# Side-chain replacements in a nanobody against a PTS subunit IIB

The target is subunit IIB of the PTS glucose/sucrose transporter from Proteus mirabilis, or possibly one domain of it. The site is a largely helical surface formed by stretches near both ends of the chain. The binder is a nanobody (VHH) of 122 residues, numbered sequentially rather than by an antibody scheme.

Target sequence: MANKIEHLDTLASEIEKQAGGFSNIATLTHCMTRIRLILKDSSLFNTEALKQVDGVKGVVFNGEQHQVIVGMGTAAKVYSIMNKRMQKHR

Starting nanobody: QVQLVETGGGLVQAGGSLRLSCAASGNILYIPYIGWYRQAPGKQRELVAAIGSNGNTEYADSVQGRFTISRDNAKNAVYLQMNSLTPEDTAVYFCNAEVLTLRGGLEIEDYWGQGTQVTVSS

Folding the sequences together gives this model.
């Protein structure tokens, strides 16, 4: 459905924005439920903005890696969108 | 089925300005991401500027402050205002869009324009 794709795009775009843009992302990975980011400057990460995005179930930072919980089946699709765009920025 | 057409390229003296336009046509439902890339002779294609559906923008460091990307969703168009041009900006400029079409099986597909030449003389 078009609404599902628009939702995945919204998640991808908001995570990129609140991570400080693709230029600030050093490493992008995912697990079954989470988008995982290591940033060049972690102070640019806006946890509170991401918590307000529909479909973000949680945001965790362990001192090294930022994790955006988006749920099973969603994380891989959001990653695919973000990774494709990030490769264009190289 | 989707076509991207770039316009606005040409020859300009250093310090001058150009405005590039890219219009998308076809069975377009949604354009989540669109931008400009450039390739100079003997160099790899590089990002110039991109803009997402939520309005967030990304710029190459070399153009930050001089170039401005904008989009008009009603026209399925993106624009690149290029100010303070230098010979280093000489390249073929390509429009790239991520497009969702009704025929794409609800998947986002990439489309590229044919490119428009920008030449900045000293």
């Amino acid at each position: 459905m078009a609404n599902k794709i628009e939702h995945l795009d919204t998640l991808a775009s908001e995570i990129e924005k609140q991570a400080g843009g693709f230029s600030n992302i050093a490493t992008l990975t995912h697990c079954m439920t989470r988008i995982r980011l290591i940033l060049k400057d972690s102070s640019l990460f806006n946890t509170e903005a991401l918590k307000q995005v529909d479909g973000v179930k949680g945001v965790v930072f362990n001192g090294e890696q930022h994790q955006v919980i988006v749920g099973m089946g969603t994380a891989a699709k959001v990653y695919s969108i973000m990774n494709k765009r990030m490769q264009k920025h190289r | 089925q989707v076509q991207l057409v770039e316009t606005g390229g040409g020859l300009v003296q250093a310090g001058g300005s150009l405005r590039l336009s890219c219009a998308a046509s076809g069975n377009i439902l949604y354009i989540p991401y669109i931008g400009w890339y450039r390739q100079a002779p003997g160099k790899q294609r590089e990002l110039v500027a991109a803009i997402g559906s939520n309005g967030n923008t990304e710029y190459a460091d070399s153009v930050q402050g001089r170039f401005t990307i904008s989009r008009d969703n009603a026209k399925n168009a993106v624009y690149l205002q290029m100010n303070s041009l230098t010979p280093e900006d000489t390249a073929v400029y390509f429009c790239n869009a991520e497009v969702l079409t009704l025929r794409g099986g609800l998947e986002i597909e990439d489309y590229w324009g044919q490119g428009t030449q920008v030449t900045v003389s000293s």

Every structure and outcome here is a computed prediction, not a laboratory measurement. Each candidate is made from the best design so far, called the template, and compared with it.

In the starting model, the nanobody's CDR1 and CDR2 loops meet the target's N-terminal helix, including D9, E14 and E16. CDR1 also reaches target R85 in the C-terminal helix. CDR3 lays aliphatic side chains over target M1, A2 and I5, and acidic ones against target K84, R85 and K88.

## CDR1 and CDR3 at the C-terminal helix

The binder is changed by Y33N+E98K+L106F. What follows for predicted binding is severe impairment, with no reliable placement on the target. In the template, Y33 rests on target R85, L106 touches target M1, and E98 forms salt bridges with target R85 and K88. A lysine at 98 would face like charges, a plausible cause, although the replacements cannot be separated.

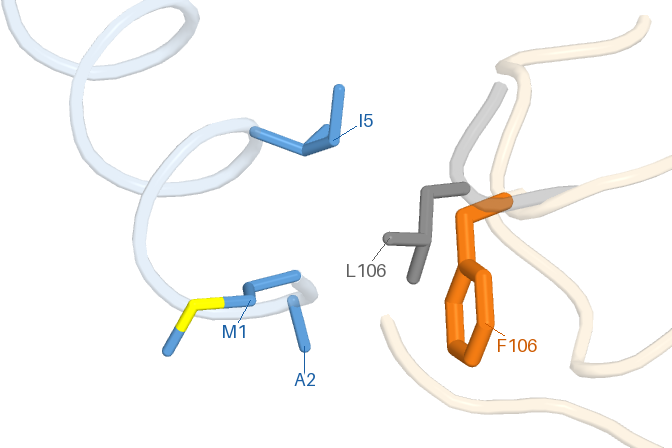
L106F near target M1, A2 and I5, with the candidate overlaid on the template's pose, the old side chain in gray, the new one in orange and target residues in blue. Each close-up shows one of several predicted models, with close polar atoms joined by dashes; only those that persist from model to model count as bonds in the text.

Y33F is likely, relative to the template, very detrimental to binding the target, and the complex has no dependable pose. Phenylalanine keeps the CDR1 ring that lies against target R85 and lacks only the hydroxyl. That hydroxyl has no evident hydrogen bond to the target, so the contacts leave the size of the loss unexplained.

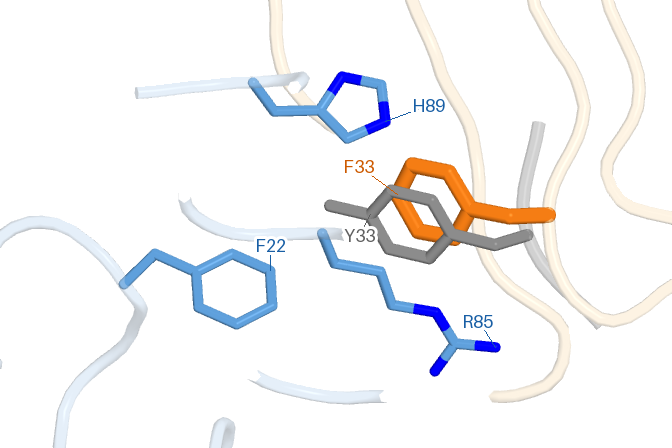
Y33F beside target F22, R85 and H89.

## CDR2 and neighboring CDR1 positions

Once N54I is in the sequence, predicted affinity is higher. The CDR2 asparagine hydrogen-bonds to target E14, whereas isoleucine lies against both S13 and E14 of the target. Covering this part of the helix with a nonpolar side chain appears to outweigh an exposed hydrogen bond, for which water competes, and the loss of contact between binder N56 and target K17. N54I enters the template.

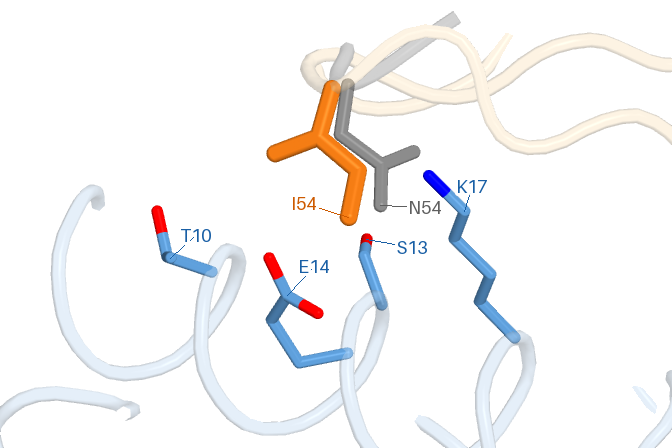
N54I beside target T10, S13, E14 and K17.

The short version for N56S: likely worse binding. In this template, N56 of CDR2 contacts target S13 and hydrogen-bonds to target E16. The shorter serine only grazes E16, and binder E58 also loses contact with it. Reduced reach, with nothing gained in return, may account for the decline.

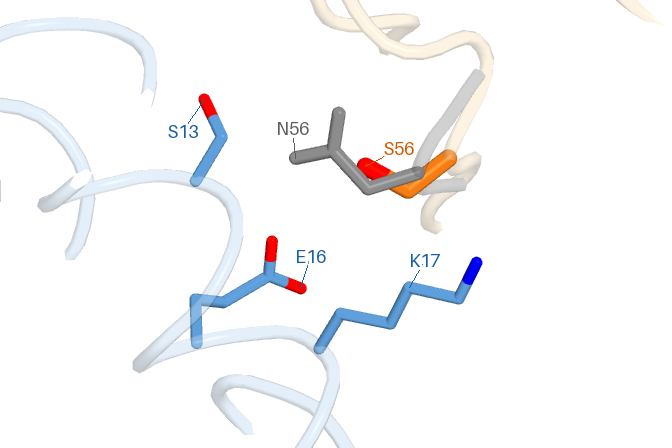
N56S beside target S13, E16 and K17.

The binder next receives P32G+Y33E+G52S, and what follows for modelled binding is enhancement. E33 keeps the tyrosine's contact with target R85 and adds a salt bridge to target K88 and a hydrogen bond to target H89, chemistry well suited to this basic patch. G32 retains little of the proline's contact with target D9, and S52 just brushes target S13.

Elsewhere, binder Y30 reaches target I5, and binder N56 gains a hydrogen bond to the target S13 backbone and contact with K17. Binder E58 loses its hydrogen bond to the target F22 backbone. No single replacement can be credited, and all three are carried forward.

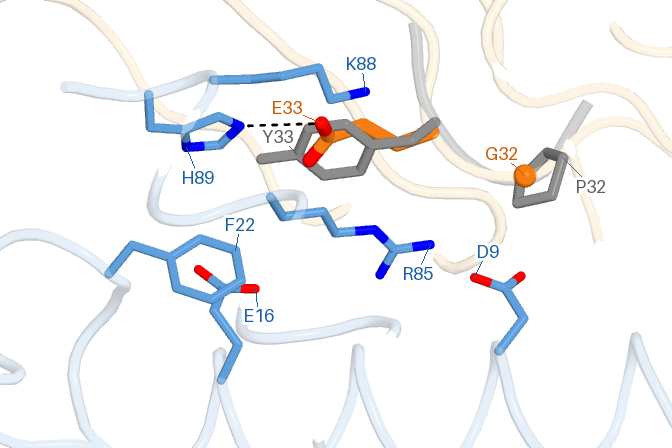
Y33E and P32G with target D9, E16, F22, R85, K88 and H89.

Relative to the new template, S52I is likely very detrimental to binding. Isoleucine makes fuller contact with target S13 than serine does, but binder N56 loses its hydrogen bonds to target S13 and E16, and binder E33 comes close to the like-charged target E16. A branched side chain at this CDR2 position seems to disturb its neighbors.

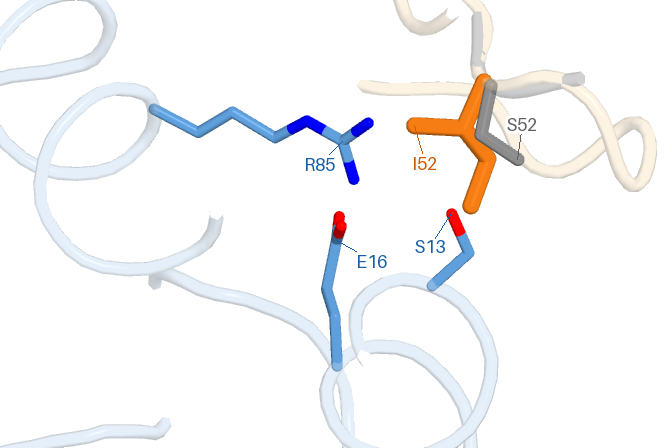
S52I beside target S13, E16 and R85.

Once E33F+E58Y+L106W is in the sequence, expected affinity is much lower. F33 lies against target R85 and H89 but cannot keep the glutamate's salt bridge to K88 or hydrogen bond to H89. In CDR2, Y58 exchanges a like-charge approach to target E16 for a hydrogen bond and touches target F22. W106 leaves target M1 and skims I5. The lost polar contacts at 33 are a plausible, though not isolated, cause.

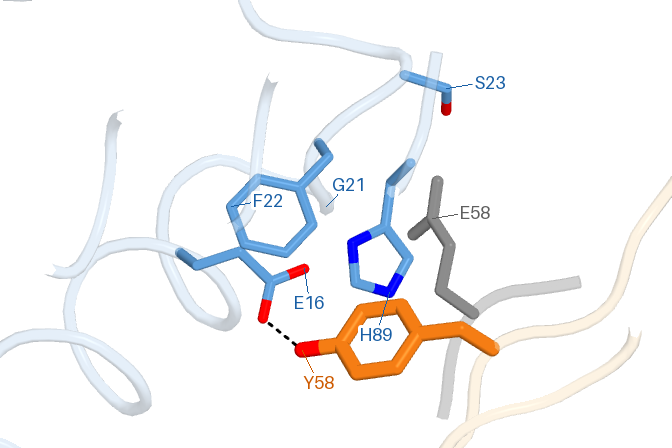
E58Y beside target E16, G21, F22, S23 and H89.

## The loops along the N-terminal helix

The short version for Y30S+I54G+L106N: likely much worse binding. Y30 of CDR1 covers target I5, E6 and D9 and hydrogen-bonds to D9, whereas serine scarcely reaches I5. G54 gives up target S13 and E14, and N106 has no stable partner. The pose shifts, and binder N56 loses its contacts. Removing nonpolar surface from all three loops probably leaves too little to hold the original register.

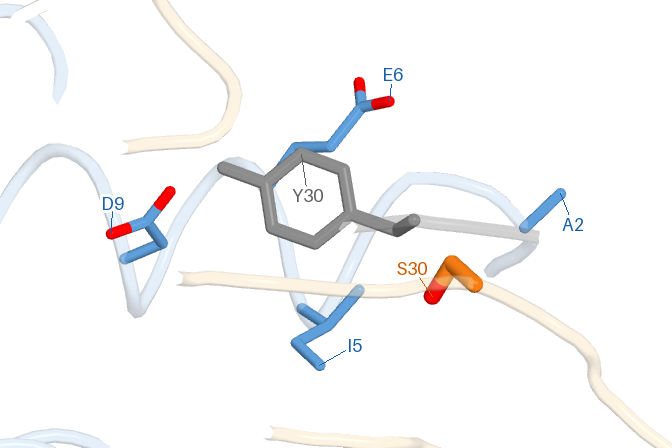
Y30S beside target A2, I5, E6 and D9.

The binder is changed by Y30F+L100F+L106I, and the predicted consequence is impairment. F30 covers the same target residues as tyrosine but cannot hydrogen-bond to D9. In CDR3, F100 leaves target A2 and spans I5, D9 and I81, while I106 moves from target M1 to I5, which binder I108 no longer touches. The missing hydroxyl or crowding around I5 could be responsible.

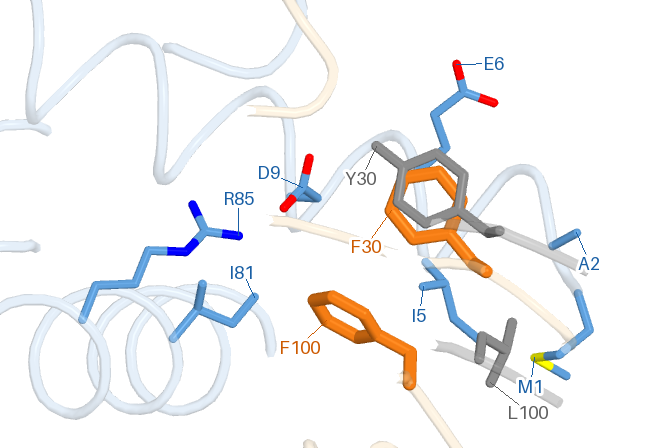
Y30F and L100F with target I5, E6, D9, I81 and R85.

N56S, now made in a template containing G32, E33 and S52, is likely about neutral for binding and is not kept. Serine stays in contact with target K17 but loses the hydrogen bonds to target S13 and E16. Meanwhile, binder E58 regains its hydrogen bond to the target F22 backbone. This possible compensation is absent from the earlier N56S candidate, suggesting that the cost depends on context.

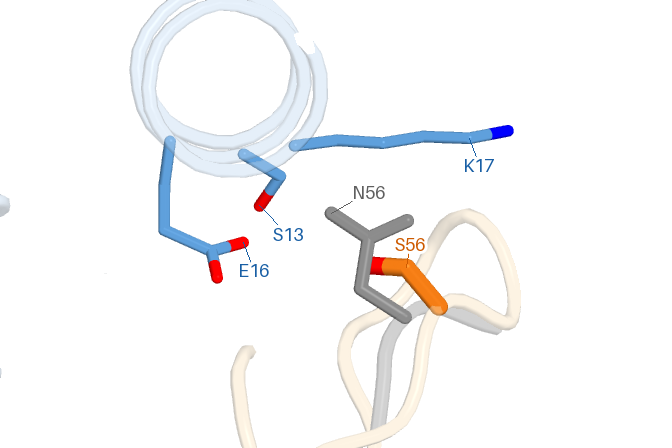
N56S with target S13, E16 and K17.

## Around the basic patch and H89

With G32R+G105V+D110I in the sequence, computed affinity is much lower, and no credible pose emerges. In the template, G32 lies at the edge of contact with target D9 and R85, G105 grazes target M1, and D110 forms a salt bridge with target K88. The candidate removes that acid, adds positive charge near R85 and puts bulk at both glycine positions. Any of these could contribute.

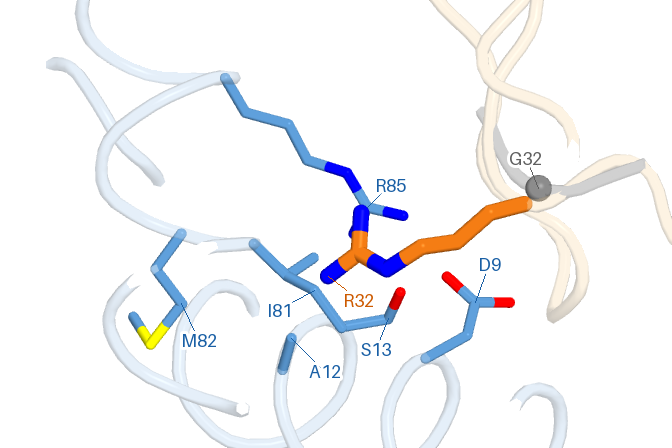
G32R near target D9, S13, I81 and R85, with the candidate overlaid on the template's pose.

The short version for E33P: likely much worse binding. Proline still touches target R85, but the salt bridge to K88 and hydrogen bond to H89 disappear, as does the bond from binder N56 to target E16. This single replacement supports a role for the glutamate's polar contacts, although proline may also distort the CDR1 backbone.

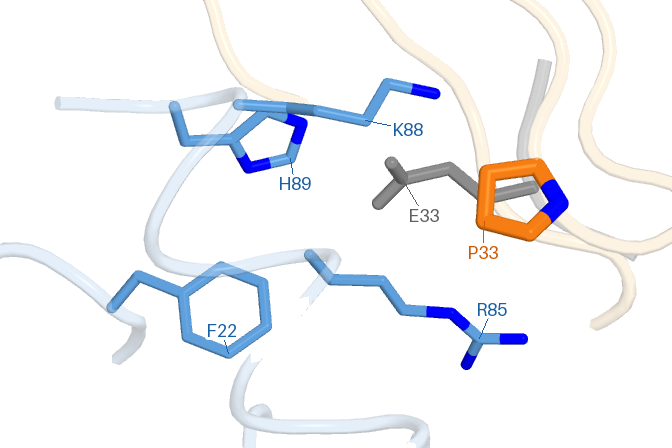
E33P beside target F22, R85, K88 and H89.

The binder is changed by E58D, with essentially no net effect on predicted binding. Glutamate touches target H89 and lies near the like-charged target E16. The shorter aspartate avoids that approach and adds a hydrogen bond to H89. These apparent improvements do not explain the neutral result, and the template keeps E58.

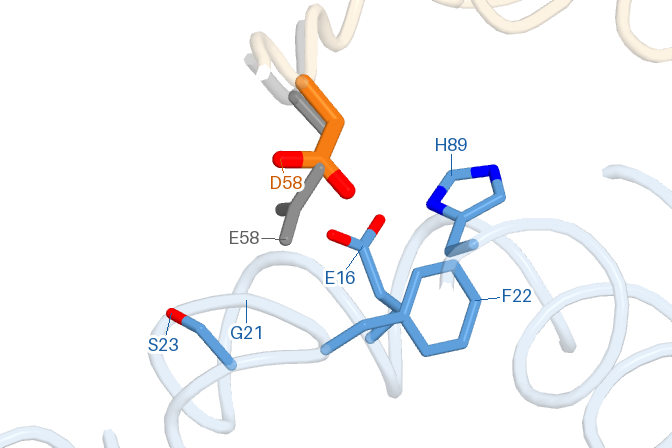
E58D beside target E16, F22 and H89.

E58Y+E109T is likely, relative to the template, beneficial for binding. Tyrosine keeps the contact with target H89 while removing the negative charge near target E16. Neither residue at CDR3 position 109 has a steady target contact, yet CDR3 rearranges: L100 gains target I81 and L102 gains target K4, while I108 leaves target I5. Framework Y37 also loses contact with target K88.

Relief of repulsion is an incomplete explanation, since E58D also avoids E16 without benefit. The ring or an indirect effect of T109 may matter, and both replacements are carried forward.

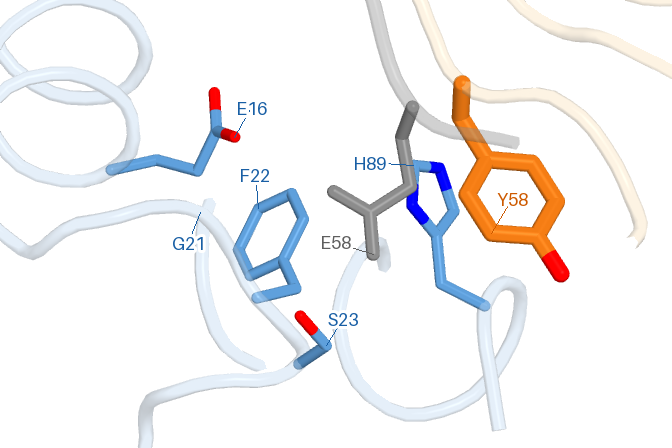
E58Y with target E16, F22 and H89.

## CDR3 across the helices

Once E98N+L102E is in the sequence, predicted affinity is much lower, and the binder has no trustworthy placement. Neutral asparagine cannot reproduce the salt bridges from E98 to target R85 and K88. L102 lies against target K4, I5 and K77, and a glutamate, though complementary to the lysines, would put charge beside the nonpolar I5. Either replacement could be costly.

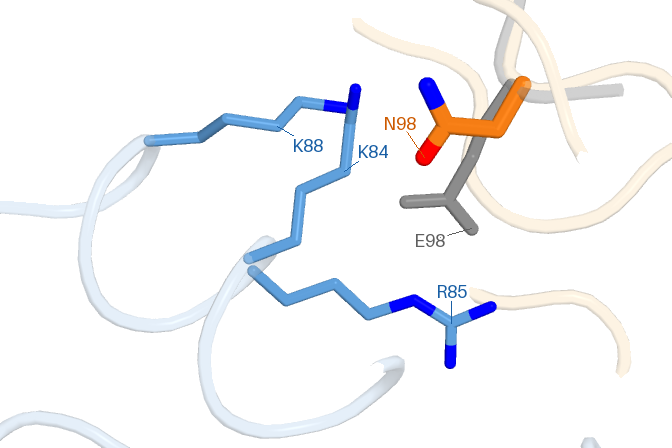
E98N near target K84, R85 and K88, with the candidate overlaid on the template's pose.

The short version for N56Y+L100F+L106R: likely much worse binding. Y56 lies along the target helix and hydrogen-bonds to E14 instead of S13 and E16. F100 keeps target I5 but loses I81. L106, which in this template rests on target K77 and I81, becomes an arginine facing the like charge of K77. Binder E33 also loses its salt bridge to target K88. Repulsion and poorer nonpolar coverage may both contribute.

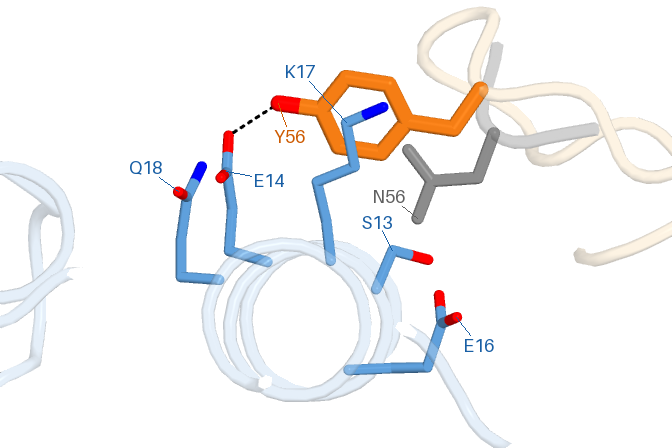
N56Y beside target S13, E14, E16 and K17.

The binder is changed by E98Y alone. What follows for modelled binding is severe impairment. The salt bridges to target R85 and K88 are gone, and the nanobody adopts a different pose, with Y98 against target C31, R34 and Q67 and hydrogen-bonded to Q67. The acid thus appears important for anchoring the helical site, although tyrosine's bulk may also interfere.

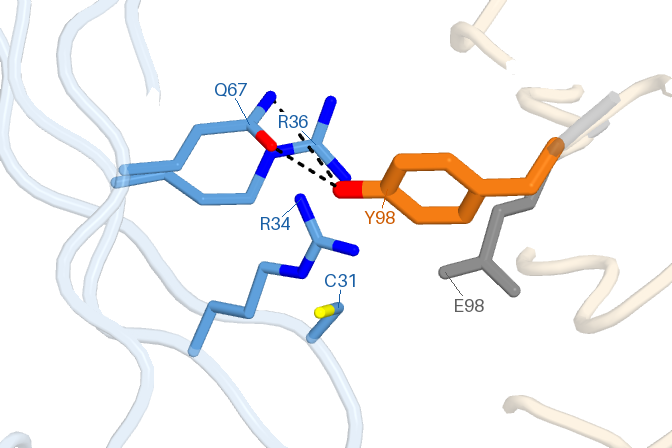
E98Y near target C31, R34, R36 and Q67, with the template overlaid on the candidate's pose.

## CDR1 and CDR2 at the N-terminal helix

Y30G+N56S is likely very detrimental to binding, relative to the template. Glycine gives up all of the tyrosine's contacts with target I5, E6 and D9, while S56 loses its hydrogen bonds and only skims target K17. Binder E33 also loses its hold on target R85 and K88. The milder results for N56S alone point toward Y30G, but they come from other templates.

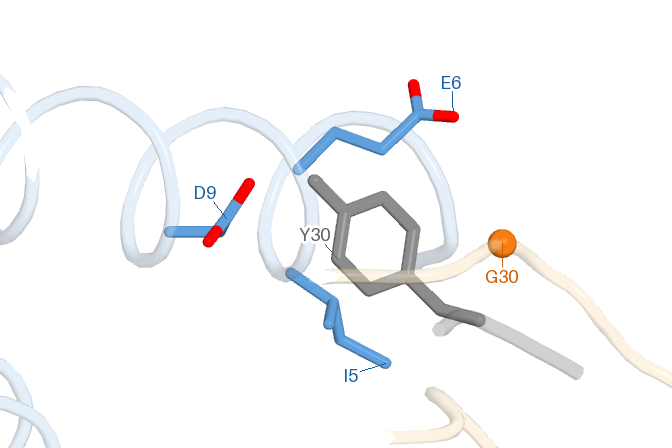
Y30G beside target I5, E6 and D9.

Once Y30G+I34M+I54V is in the sequence, expected affinity is much lower. G30 retains only a trace of contact with target I5, and the smaller V54 sits on target T10 instead of S13 and E14. CDR1 position 34 has no steady target contact before or after. The pose shifts, and the salt bridge from binder E33 moves from target K88 to R85. As with Y30S+I54G+L106N, shrinking both 30 and 54 may let the binder slip.

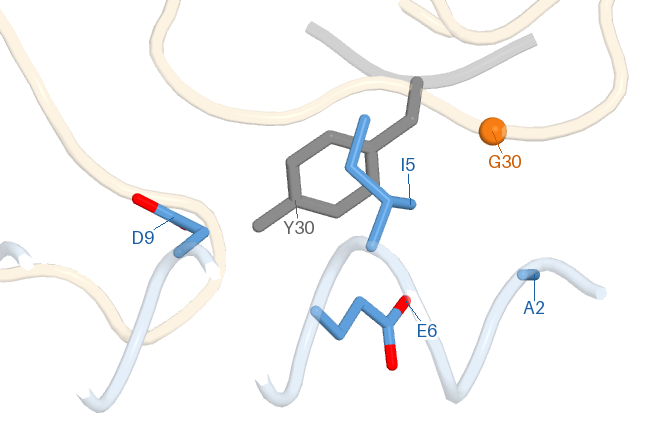
Y30G with target A2, I5, E6 and D9.

## The interface as a whole

The best design carries P32G+Y33E+G52S+N54I+E58Y+E109T. It is predicted to bind far better than the starting nanobody, and its interface is modelled with confidence.

Final nanobody: QVQLVETGGGLVQAGGSLRLSCAASGNILYIGEIGWYRQAPGKQRELVAAISSIGNTYYADSVQGRFTISRDNAKNAVYLQMNSLTPEDTAVYFCNAEVLTLRGGLEITDYWGQGTQVTVSS

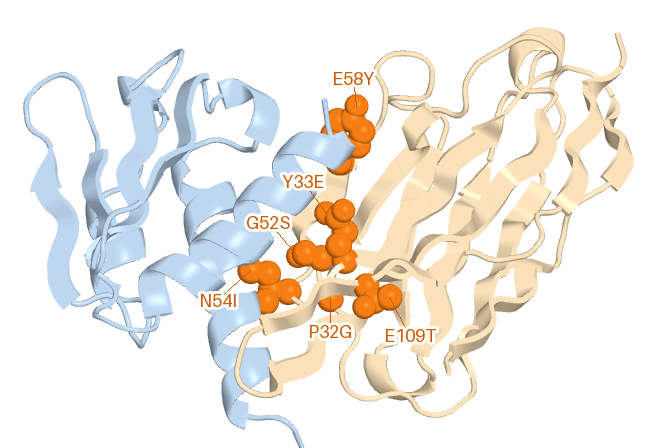
The whole final complex, with the target in pale blue, the binder in pale orange and side chains that differ from the start as orange spheres.

At the target's basic C-terminal helix, the predictions favor acidic side chains. Binder E98 pairs with R85 and K88, and binder E33 engages K88 and H89. Single replacements of either glutamate are strongly unfavorable. Binder D110 adds salt bridges to K84 and K88, though its contribution is not isolated.

Along the N-terminal helix, they favor nonpolar coverage with well-placed polar groups. Binder Y30 spans target I5, E6 and D9 and hydrogen-bonds to D9, while binder I54 covers target S13 and E14. A small residue suits binder position 52, and asparagine is the safer choice at 56. Tyrosine at 58, beside target H89, is favored in combination with T109. The aliphatic CDR3 residues L100, L102, L106 and I108 cover target I5, I81 and neighboring lysines.

The predictions argue against removing the acids at binder positions 33 and 98 or putting isoleucine at 52. On the weaker evidence of combined replacements, they also disfavor shrinking 30 or 54, substituting aromatic or charged residues for the CDR3 leucines, and placing positive charge opposite target K77, R85 or K88.